A nanobody on the ClpS core domain: mutations at the interface

The surface of the target that this binder covers is made of loops and helices, where aromatic and hydrophobic side chains sit beside acidic ones. The target is the ClpS core domain of an adaptor protein from Nitrospirota; ClpS adaptors deliver selected proteins to a protease for degradation. The binder is a nanobody, a single antibody domain that makes contact through three loops, CDR1 to CDR3. All structures and binding changes described here are computed, not measured in the laboratory.

Target sequence: MGPGTKTAERTRDSSYVVEPWNVILLNDEWHTFNEVILQLIKATRCSSKKASDIAWEVHTRGEAICYTGPKERCEHVAVILKEIDLGFRIERMA
Starting binder sequence: EVQLLESGGGLVQPGGSLRLSCAASGRTSSIYRMAWFRQAPGKERELVSEIRDDGSTNYADSVKGRFTISRDNSKNTLYLQMNSLKPEDTAVYYCNARARNTGWADEYWGQGTLVTVSS

The predicted pose of the binder on its target:
């Protein structure tokens, strides 16, 4: 396993010119696990397992990345999270 | 760790009245919202009414003016006064509570009590 393998994987991620963004879901004490899971599925179209994992991470760590992608898609995710007043922030990855 | 026990369901004629009760026990000091839901045969469970710890209330449009939610904090008991009952109100009625946690809230449900409105 040489340096080139790791470098090649980084090069494949070199869609650098499109800087990905993160949507970070924030904890609160008002929403139930079920509400959060359902809204994450609606917002990101992820599996119920992935939504559950994210909700659990937010519960235990206070926040978690729930979506990574182009800014416009992150903004769409945020609109859906807002429908039930979930807290979030959007950050550029780099 | 919160238990909810409903009572007061039964058979009543259209235009009649019933009062549902839901006794809460266990770790009740963390409850910030209680509610009544109902589920009619072949339909999804729907919110009927809710009451929050600040006393604010909300009602489904279909029951406004006929149903009144209230809570007796000294007895940890939630009530639903149902007046002017219609056949459309026939459903299993469920008590629901949401309790604060150090993160996402916990949710508790009662076993349900059947209300049948029929001539």
């Amino acid at each position: 396993m040489g340096p080139g393998t790791k470098t090649a994987e980084r090069t494949r991620d070199s869609s650098y010119v499109v800087e990905p963004w993160n949507v970070i879901l924030l904890n609160d004490e008002w929403h139930t696990f079920n509400e959060v899971i359902l809204q994450l599925i609606k917002a990101t179209r992820c599996s119920s397992k992935k939504a559950s994992d994210i909700a659990w991470e937010v519960h235990t760590r206070g926040e978690a990345i729930c979506y990574t992608g182009p800014k416009e898609r992150c903004e769409h995710v945020a609109v859906i999270l807002k429908e039930i007043d979930l807290g979030f922030r959007i950050e550029r990855m780099a | 760790e919160v238990q909810l026990l409903e009572s007061g369901g039964g058979l009543v004629q259209p235009g009649g009245s019933l009062r549902l009760s839901c006794a809460a026990s266990g770790r009740t000091s963390s409850i910030y919202r209680m509610a009544w839901f109902r589920q009619a045969p072949g339909k999804e469970r729907e919110l009927v009414s809710e009451i929050r710890d600040d006393g604010s209330t909300n009602y489904a449009d279909s029951v406004k003016g006929r149903f009144t939610i209230s809570r007796d904090n000294s007895k940890n008991t939630l009530y639903l006064q149902m007046n002017s009952l219609k056949p459309e109100d026939t459903a299993v009625y469920y008590c629901n509570a949401r309790a604060r946690n150090t993160g996402w809230a916990d949710e508790y449900w009662g076993q349900g009590t059947l209300v049948t409105v029929s001539s």

Residues are numbered sequentially along each chain. In the starting model, the binder's Trp104, in CDR3, reaches the target's Asn27, Asp28, His31, Phe33, Val36, Val58, His59 and Leu86. Its side chain hydrogen-bonds to the backbone of Ala55, and its own backbone bonds with Asp28 and His59. Nearby, binder Arg98 forms a salt bridge with target Glu35, and binder Tyr32, in CDR1, packs against target Trp30. Each mutant is built on the template, the best design so far, and replaces it only if predicted to bind better.

1. The first mutant has arginine in place of Asn101, aspartate in place of Thr102 and phenylalanine in place of Trp104. Asn101 and Thr102 only graze the target's Glu29 and His59; Trp104 makes the broad contact described above. With these mutations in place, predicted binding to the target is weaker than for the template. The mutant's pose is too uncertain to read new contacts. Phenylalanine is aromatic but smaller, and cannot make tryptophan's side-chain hydrogen bond, which may contribute.

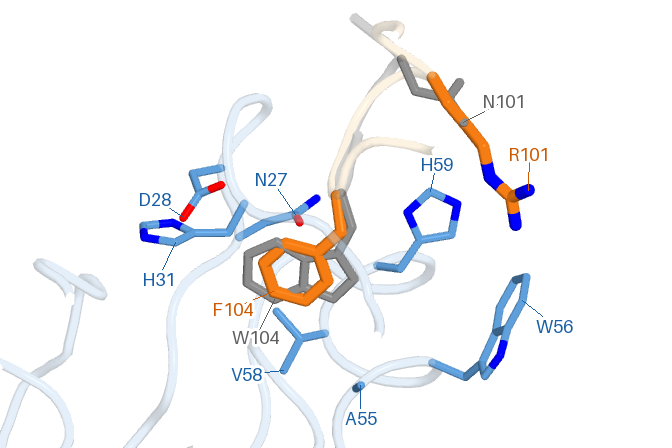
Phenylalanine in place of Trp104 and arginine in place of Asn101, near target residues Asn27, Asp28, His31, Ala55, Trp56, Val58 and His59; old side chains are gray, new ones orange and target residues blue. Only one of the repeated predictions is pictured each time, with dashes for its possible hydrogen bonds; some don't hold up in repeat predictions, and the text doesn't count them.

2. Here leucine stands in place of Arg98, proline in place of Trp104 and methionine in place of Glu107. Arg98 pairs with the target's Glu35 and touches Thr32, which Glu107 also touches. Carrying these mutations, the binder is predicted to bind far worse than the template. No reliable contacts can be assigned. Leucine has no charge to offer Glu35, and proline lacks an aromatic ring, so both changes plausibly cost binding.

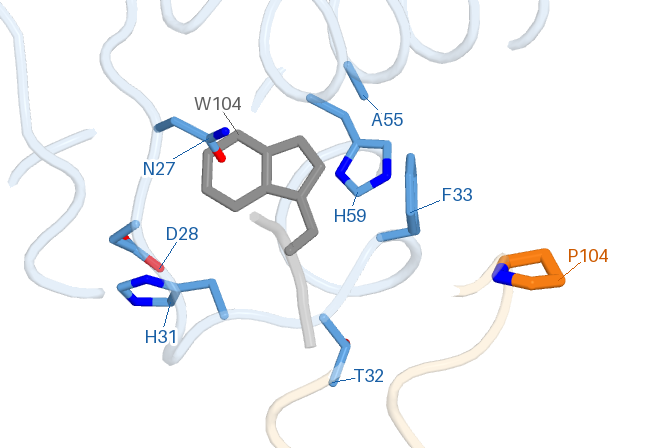
Proline in place of Trp104, laid onto the earlier pose, with target residues Asn27, Asp28, His31, Thr32, Phe33, Ala55 and His59.

3. This mutant has arginine in place of Ser56, valine in place of Trp104 and glutamate in place of Ala105. Ser56, in CDR2, has no steady contact; Ala105 packs against the target's Trp30 and Thr32 and shares a backbone hydrogen bond with His31. The predicted affinity of the binder for the target, with the template as reference, decreases greatly. The new interface is unresolved. Valine is hydrophobic but much smaller than tryptophan, probably too small to replace its contacts.

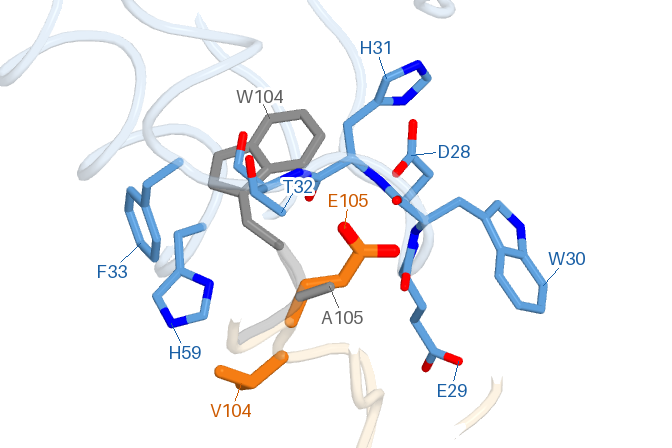
Valine in place of Trp104 and glutamate in place of Ala105, laid onto the earlier pose, with target residues Asp28, Glu29, Trp30, His31, Thr32, Phe33 and His59.

4. Arginine now replaces Asn101, aspartate replaces Trp104 and glutamate replaces Ala105. The template's residues at these positions are, in turn, a grazing contact, the main hydrophobic contact and a small residue against target Trp30. What this mutant does to predicted binding, relative to the template, is reduce it severely. Its contacts cannot be placed with confidence. Two new acidic side chains near the target's Asp28 and Glu29 are a likely source of repulsion.

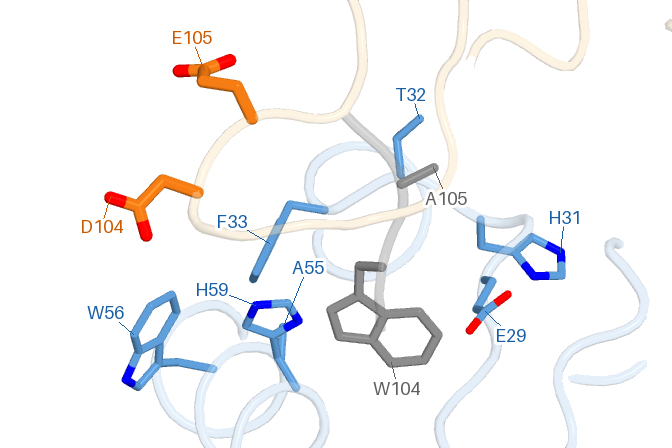
Aspartate in place of Trp104 and glutamate in place of Ala105, laid onto the earlier pose, with target residues Glu29, His31, Thr32, Phe33, Ala55, Trp56 and His59.

5. The next mutant has lysine in place of Tyr32, asparagine in place of Arg98 and tyrosine in place of Asn101. Tyr32 packs on the target's Trp30 and hydrogen-bonds to its backbone, while Arg98 pairs with Glu35. With the three mutations in place, predicted binding is far weaker than for the template. The model settles on no dependable pose. Neutral asparagine cannot form the salt bridge with Glu35, one probable loss among several changes.

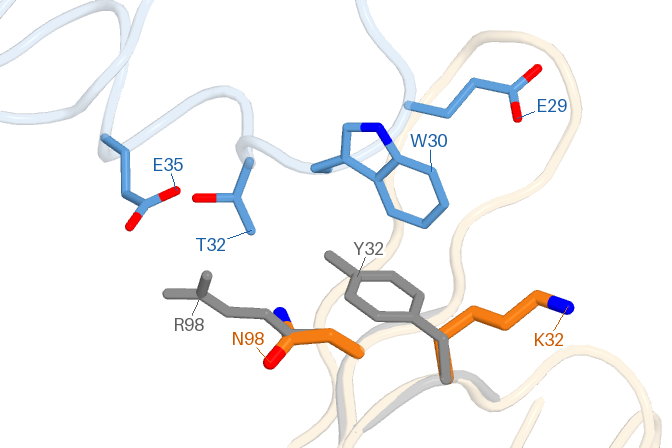
Lysine in place of Tyr32 and asparagine in place of Arg98, laid onto the earlier pose, with target residues Glu29, Trp30, Thr32 and Glu35.

6. Phenylalanine takes the place of Tyr32, aspartate that of Trp104 and glutamate that of Ala105. Tyr32 and Ala105 both meet the target's Trp30, and Trp104 remains the broadest contact. Carrying these mutations, the binder is predicted to bind far worse than the template. Again the new contacts are unclear. Phenylalanine keeps the aromatic ring at position 32, so the charged, smaller aspartate at 104 is a more likely problem.

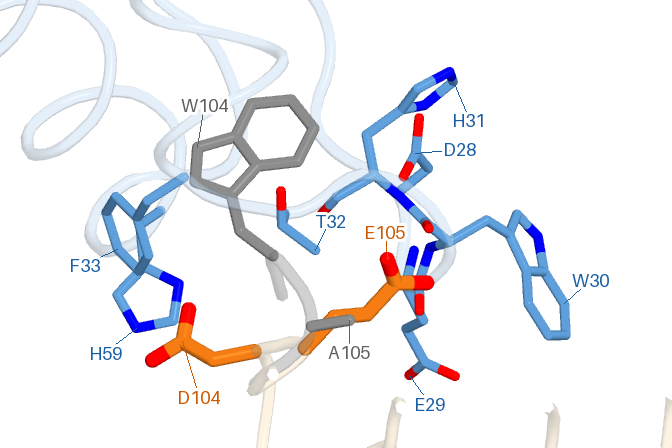
Aspartate in place of Trp104 and glutamate in place of Ala105, laid onto the earlier pose, with target residues Asp28, Glu29, Trp30, His31, Thr32, Phe33 and His59.

7. This mutant has arginine in place of Tyr32, lysine in place of Asp53 and proline in place of Gly103. Tyr32 contacts the target's Trp30, Asp53 has no steady contact, and Gly103 lightly touches Asn27, Asp28, Glu29 and His59. The predicted affinity for the target, with the template as reference, increases greatly, and this mutant becomes the template. Arg32 now forms a salt bridge with Glu29, and Pro103 packs on Phe33, Trp56 and His59; Lys53 still has no steady contact. Binder Arg33 and Arg52 also gain contact with Trp30, although Trp104 loses its backbone bond to Asp28. Opposite charges and added hydrophobic contact probably help, but the three mutations' shares cannot be separated.

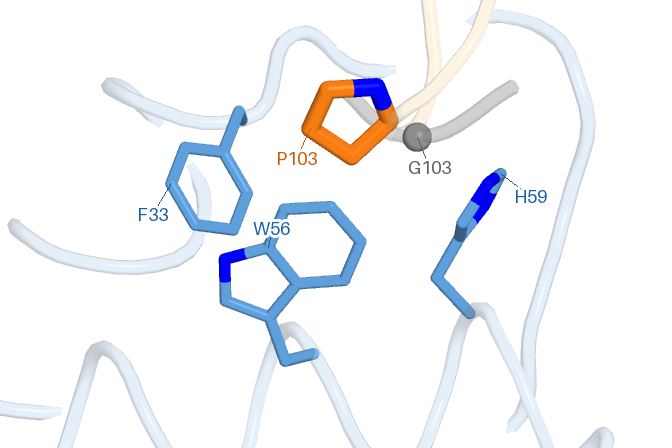
Proline in place of Gly103, with the old binder laid onto the new pose and target residues Phe33, Trp56 and His59.

8. Phenylalanine replaces Arg98, tyrosine replaces Arg100 and serine replaces Asn101. In the new template, Arg98 hydrogen-bonds to the backbone of target Trp30 and pairs with Glu35, while Arg100 pairs with Glu29; Asn101 only brushes His59. What this mutant does to predicted binding, relative to the template, is reduce it severely. No trustworthy pose emerges. Two positive charges facing acidic target residues are gone, which probably matters.

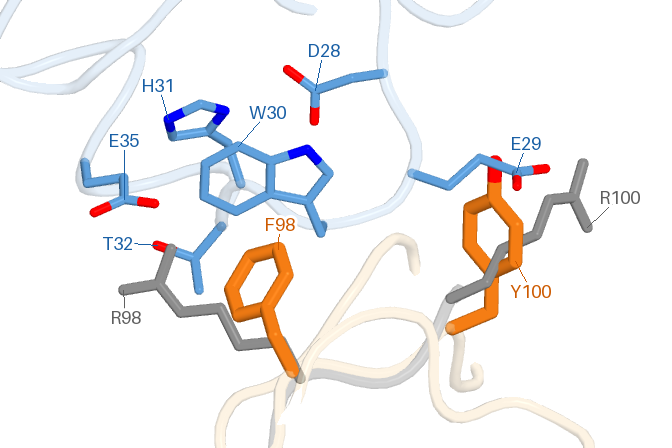
Phenylalanine in place of Arg98 and tyrosine in place of Arg100, laid onto the earlier pose, with target residues Asp28, Glu29, Trp30, His31, Thr32 and Glu35.

9. Methionine stands in place of Arg52, glutamine in place of Arg100 and leucine in place of Pro103. Arg52 packs on the target's Trp30 and pairs with Asp85; Arg100 pairs with Glu29. With these mutations in place, predicted binding is weaker than for the template. Here the contacts are readable: Met52 still packs on Trp30, Gln100 on Glu29, and Leu103 on the same three residues as proline. Both salt bridges are lost, a likely reason for the decline.

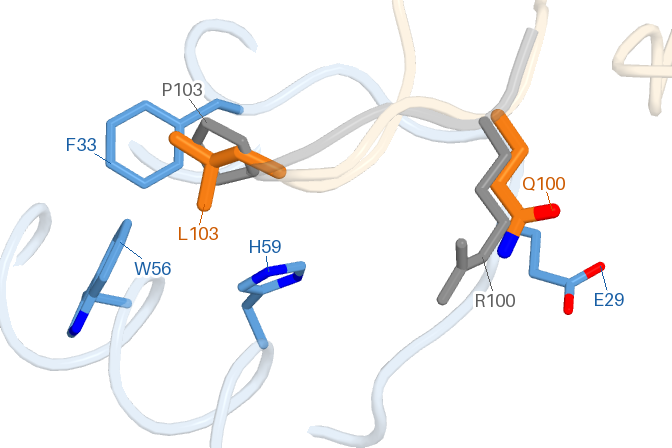
Leucine in place of Pro103 and glutamine in place of Arg100, with target residues Glu29, Phe33, Trp56 and His59.

10. Lysine replaces Arg98, glycine replaces Pro103 and threonine replaces Asp106. Pro103 packs on the target's Phe33, Trp56 and His59; Asp106 barely reaches Thr32. Carrying these mutations, the binder is predicted to bind far worse than the template. The resulting contacts are undetermined. Lysine keeps the positive charge at 98, so charge alone may not suffice there, while glycine has no side chain to replace proline's packing.

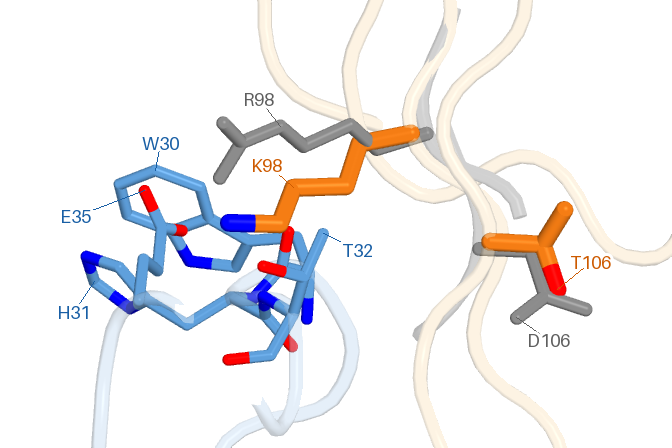
Lysine in place of Arg98 and threonine in place of Asp106, laid onto the earlier pose, with target residues Trp30, His31, Thr32 and Glu35.

11. This mutant has phenylalanine in place of Arg32, glycine in place of Pro103 and valine in place of Trp104. These template residues supply the Glu29 salt bridge, the packing on Phe33, Trp56 and His59, and the broad tryptophan contact. The predicted affinity for the target, with the template as reference, decreases greatly. The pose is not dependable. Loss of charge and of hydrophobic bulk together offers a plausible explanation.

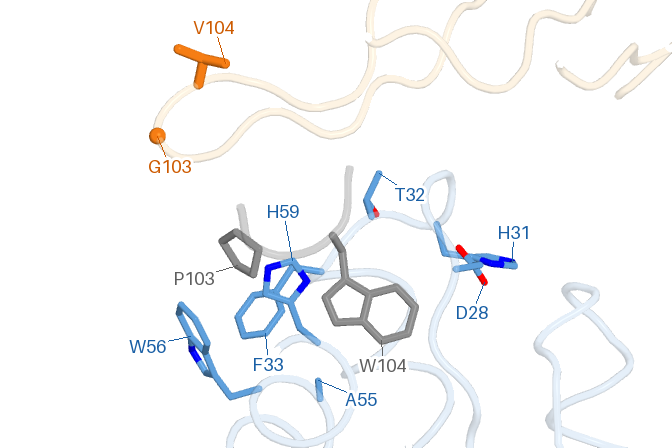
Valine in place of Trp104 and glycine in place of Pro103, laid onto the earlier pose, with target residues Asp28, His31, Thr32, Phe33, Ala55, Trp56 and His59.

12. Leucine replaces Arg33, threonine replaces Ala99 and phenylalanine replaces Trp104. Arg33 packs on the target's Trp30, and Ala99 just touches Glu29. What this mutant does to predicted binding, relative to the template, is reduce it severely. Its new contacts cannot be read. As before, phenylalanine's smaller ring and missing hydrogen bond may be part of the cause.

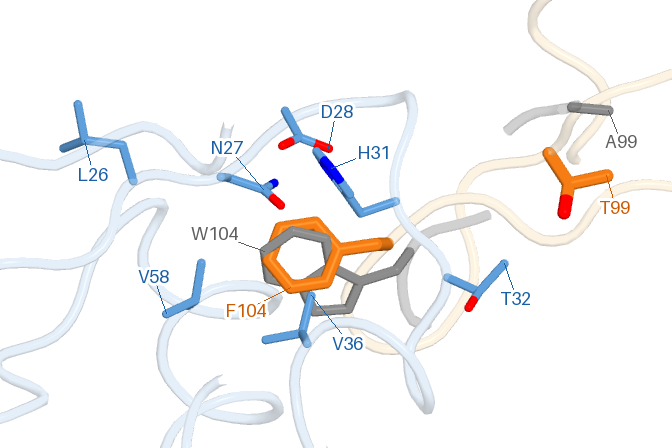
Phenylalanine in place of Trp104 and threonine in place of Ala99, with target residues Leu26, Asn27, Asp28, His31, Thr32, Val36 and Val58.

13. Aspartate stands in place of Glu50, isoleucine in place of Arg100 and glycine in place of Ala105. Glu50 lies near the target's Asp85, a like charge; Arg100 pairs with Glu29, and Ala105 packs on Trp30. With these mutations in place, predicted binding is far weaker than for the template. No interface can be assigned confidently. Aspartate keeps the unfavorable charge at 50, while isoleucine removes a favorable one at 100.

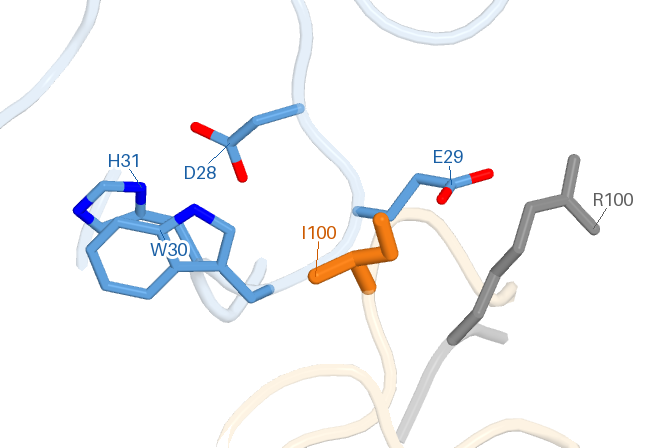
Isoleucine in place of Arg100, laid onto the earlier pose, with target residues Asp28, Glu29, Trp30 and His31.

14. The next mutant has isoleucine in place of Ala99, serine in place of Asn101 and threonine in place of Asp106. All three template residues make only marginal contact, with the target's Glu29, His59 and Thr32 respectively. Carrying these mutations, the binder is predicted to bind better than the template, and it takes over as the template. Ile99 and Ser101 touch the target as slightly as before, Thr106 has no steady contact, and Arg98 loses its packing on Trp30. The contacts do not explain the gain.

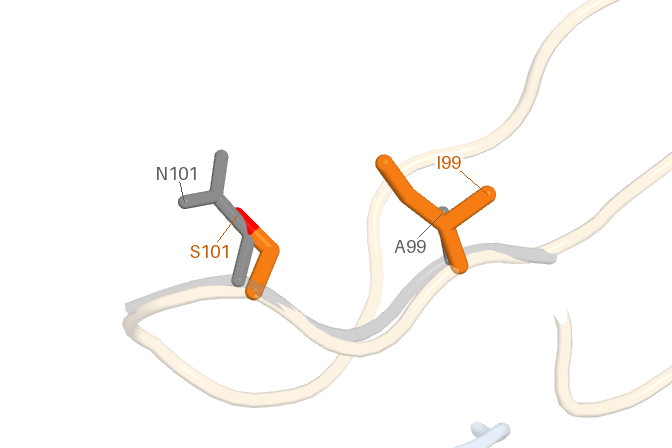
Isoleucine in place of Ala99 and serine in place of Asn101, with no target residue close enough to be drawn.

15. Histidine replaces Arg32, isoleucine replaces Arg33 and leucine replaces Arg98. Arg32 pairs with the target's Glu29, Arg33 packs on Trp30, and Arg98 pairs with Glu35. The predicted affinity for the target, with the template as reference, decreases greatly. The model gives no firm contacts. The mutant gives up much of its positive charge opposite an acidic surface, a likely cost.

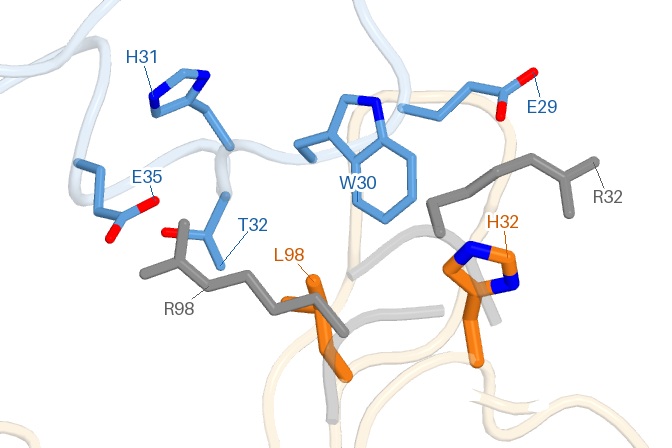
Leucine in place of Arg98 and histidine in place of Arg32, with target residues Glu29, Trp30, His31, Thr32 and Glu35.

16. Alanine stands in place of Asn58, serine in place of Arg98 and serine in place of Thr102. Asn58 barely meets the target's Asp85, while Thr102 packs on His59. What this mutant does to predicted binding, relative to the template, is reduce it severely. Its pose remains unsettled. Serine is short and neutral, so it cannot replace Arg98's salt bridge with Glu35.

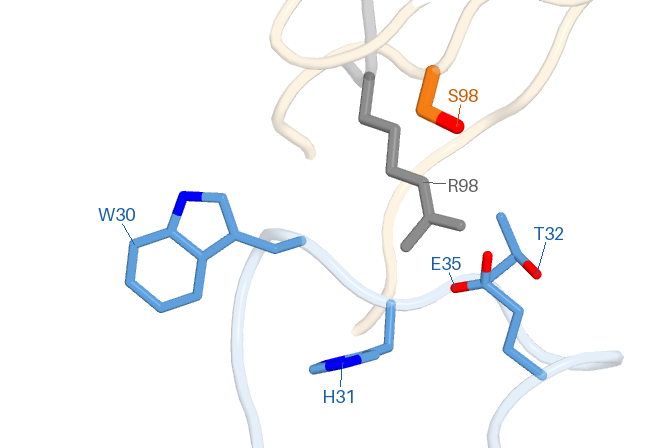
Serine in place of Arg98, with target residues Trp30, His31, Thr32 and Glu35.

17. Lysine replaces Arg32, methionine replaces Arg52 and histidine replaces Asn58. Arg32 pairs with the target's Glu29, and Arg52 with Asp85. With these mutations in place, predicted binding is far weaker than for the template. The new contacts are not resolved. Lysine preserves the charge at 32, but methionine leaves Asp85 without its salt bridge, a probable contributor.

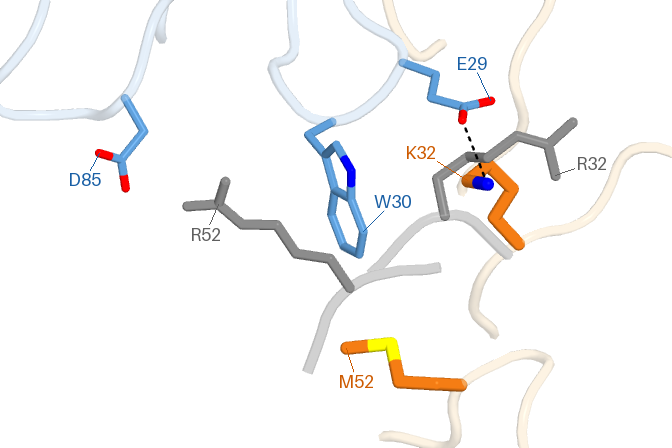
Lysine in place of Arg32 and methionine in place of Arg52, with target residues Glu29, Trp30 and Asp85.

18. Isoleucine takes the place of Arg33, leucine that of Arg52 and aspartate that of Ser101. Arg33 and Arg52 both pack on the target's Trp30, and Ser101 grazes His59. Carrying these mutations, the binder is predicted to bind far worse than the template. No contact pattern is reliable. Leucine, like methionine, cannot pair with Asp85, which may explain part of the loss.

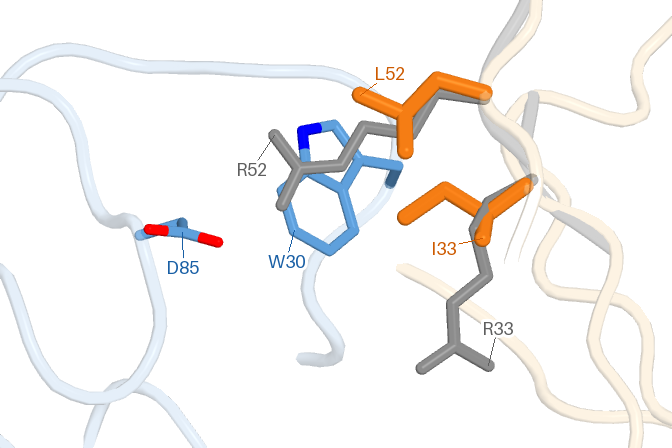
Leucine in place of Arg52 and isoleucine in place of Arg33, laid onto the earlier pose, with target residues Trp30 and Asp85.

19. Asparagine replaces Arg32, methionine replaces Arg52 and tryptophan replaces Arg98. The three arginines pair with the target's Glu29, Asp85 and Glu35 respectively. The predicted affinity for the target, with the template as reference, decreases greatly. The mutant's interface stays undefined. All three replacements are neutral, so the loss of three salt bridges is a reasonable inference.

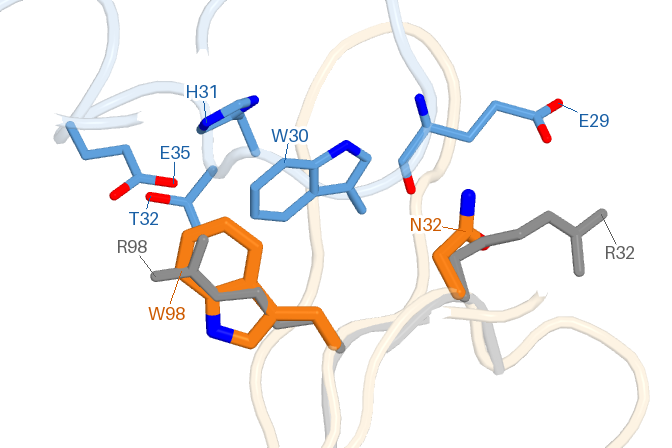
Tryptophan in place of Arg98 and asparagine in place of Arg32, laid onto the earlier pose, with target residues Glu29, Trp30, His31, Thr32 and Glu35.

The best design overall is the mutant of paragraph 14, which also carries the mutations of paragraph 7. It is predicted to bind far better than the starting binder, with a confident interface.

Final binder sequence: EVQLLESGGGLVQPGGSLRLSCAASGRTSSIRRMAWFRQAPGKERELVSEIRKDGSTNYADSVKGRFTISRDNSKNTLYLQMNSLKPEDTAVYYCNARIRSTPWATEYWGQGTLVTVSS

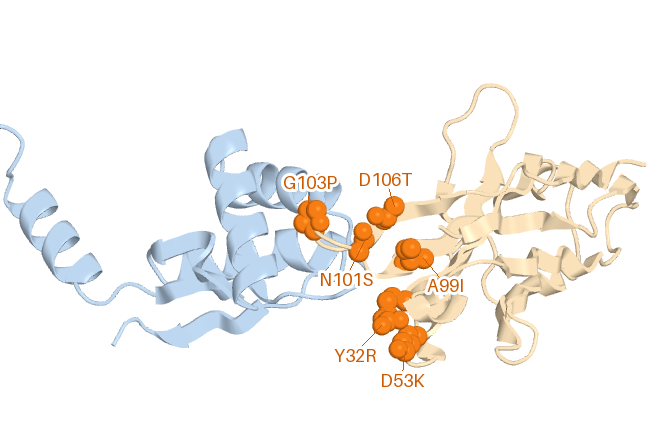
The whole final complex, with the target pale blue, the binder pale orange and the side chains that differ from the start shown as orange spheres.

What this target wants from a binder, as far as the predictions show, is one large aromatic anchor surrounded by positive charge. They favor tryptophan at 104: phenylalanine, valine, proline and aspartate all appear only in weaker mutants. They favor arginine at 98, facing Glu35, where even lysine appears in a losing combination, and arginine at 52, facing Asp85. Arginine at 32 suits Glu29, and arginine at 33 adds contact with Trp30. At 100, arginine is also favored, though in the final model it packs on Glu29 without a clear salt bridge.

At 103, proline gives useful hydrophobic contact; leucine keeps that contact, while glycine appears only in much weaker mutants. Small alanine is favored at 105 over glutamate or glycine. The predictions advise against neutral residues in place of the arginines facing acidic residues, and against new acidic groups near Asp28 and Glu29. Glu50, close to Asp85, remains an unresolved weakness. Because every mutant combines three mutations, these preferences are strongest where several combinations agree, and none is proved for a single mutation alone.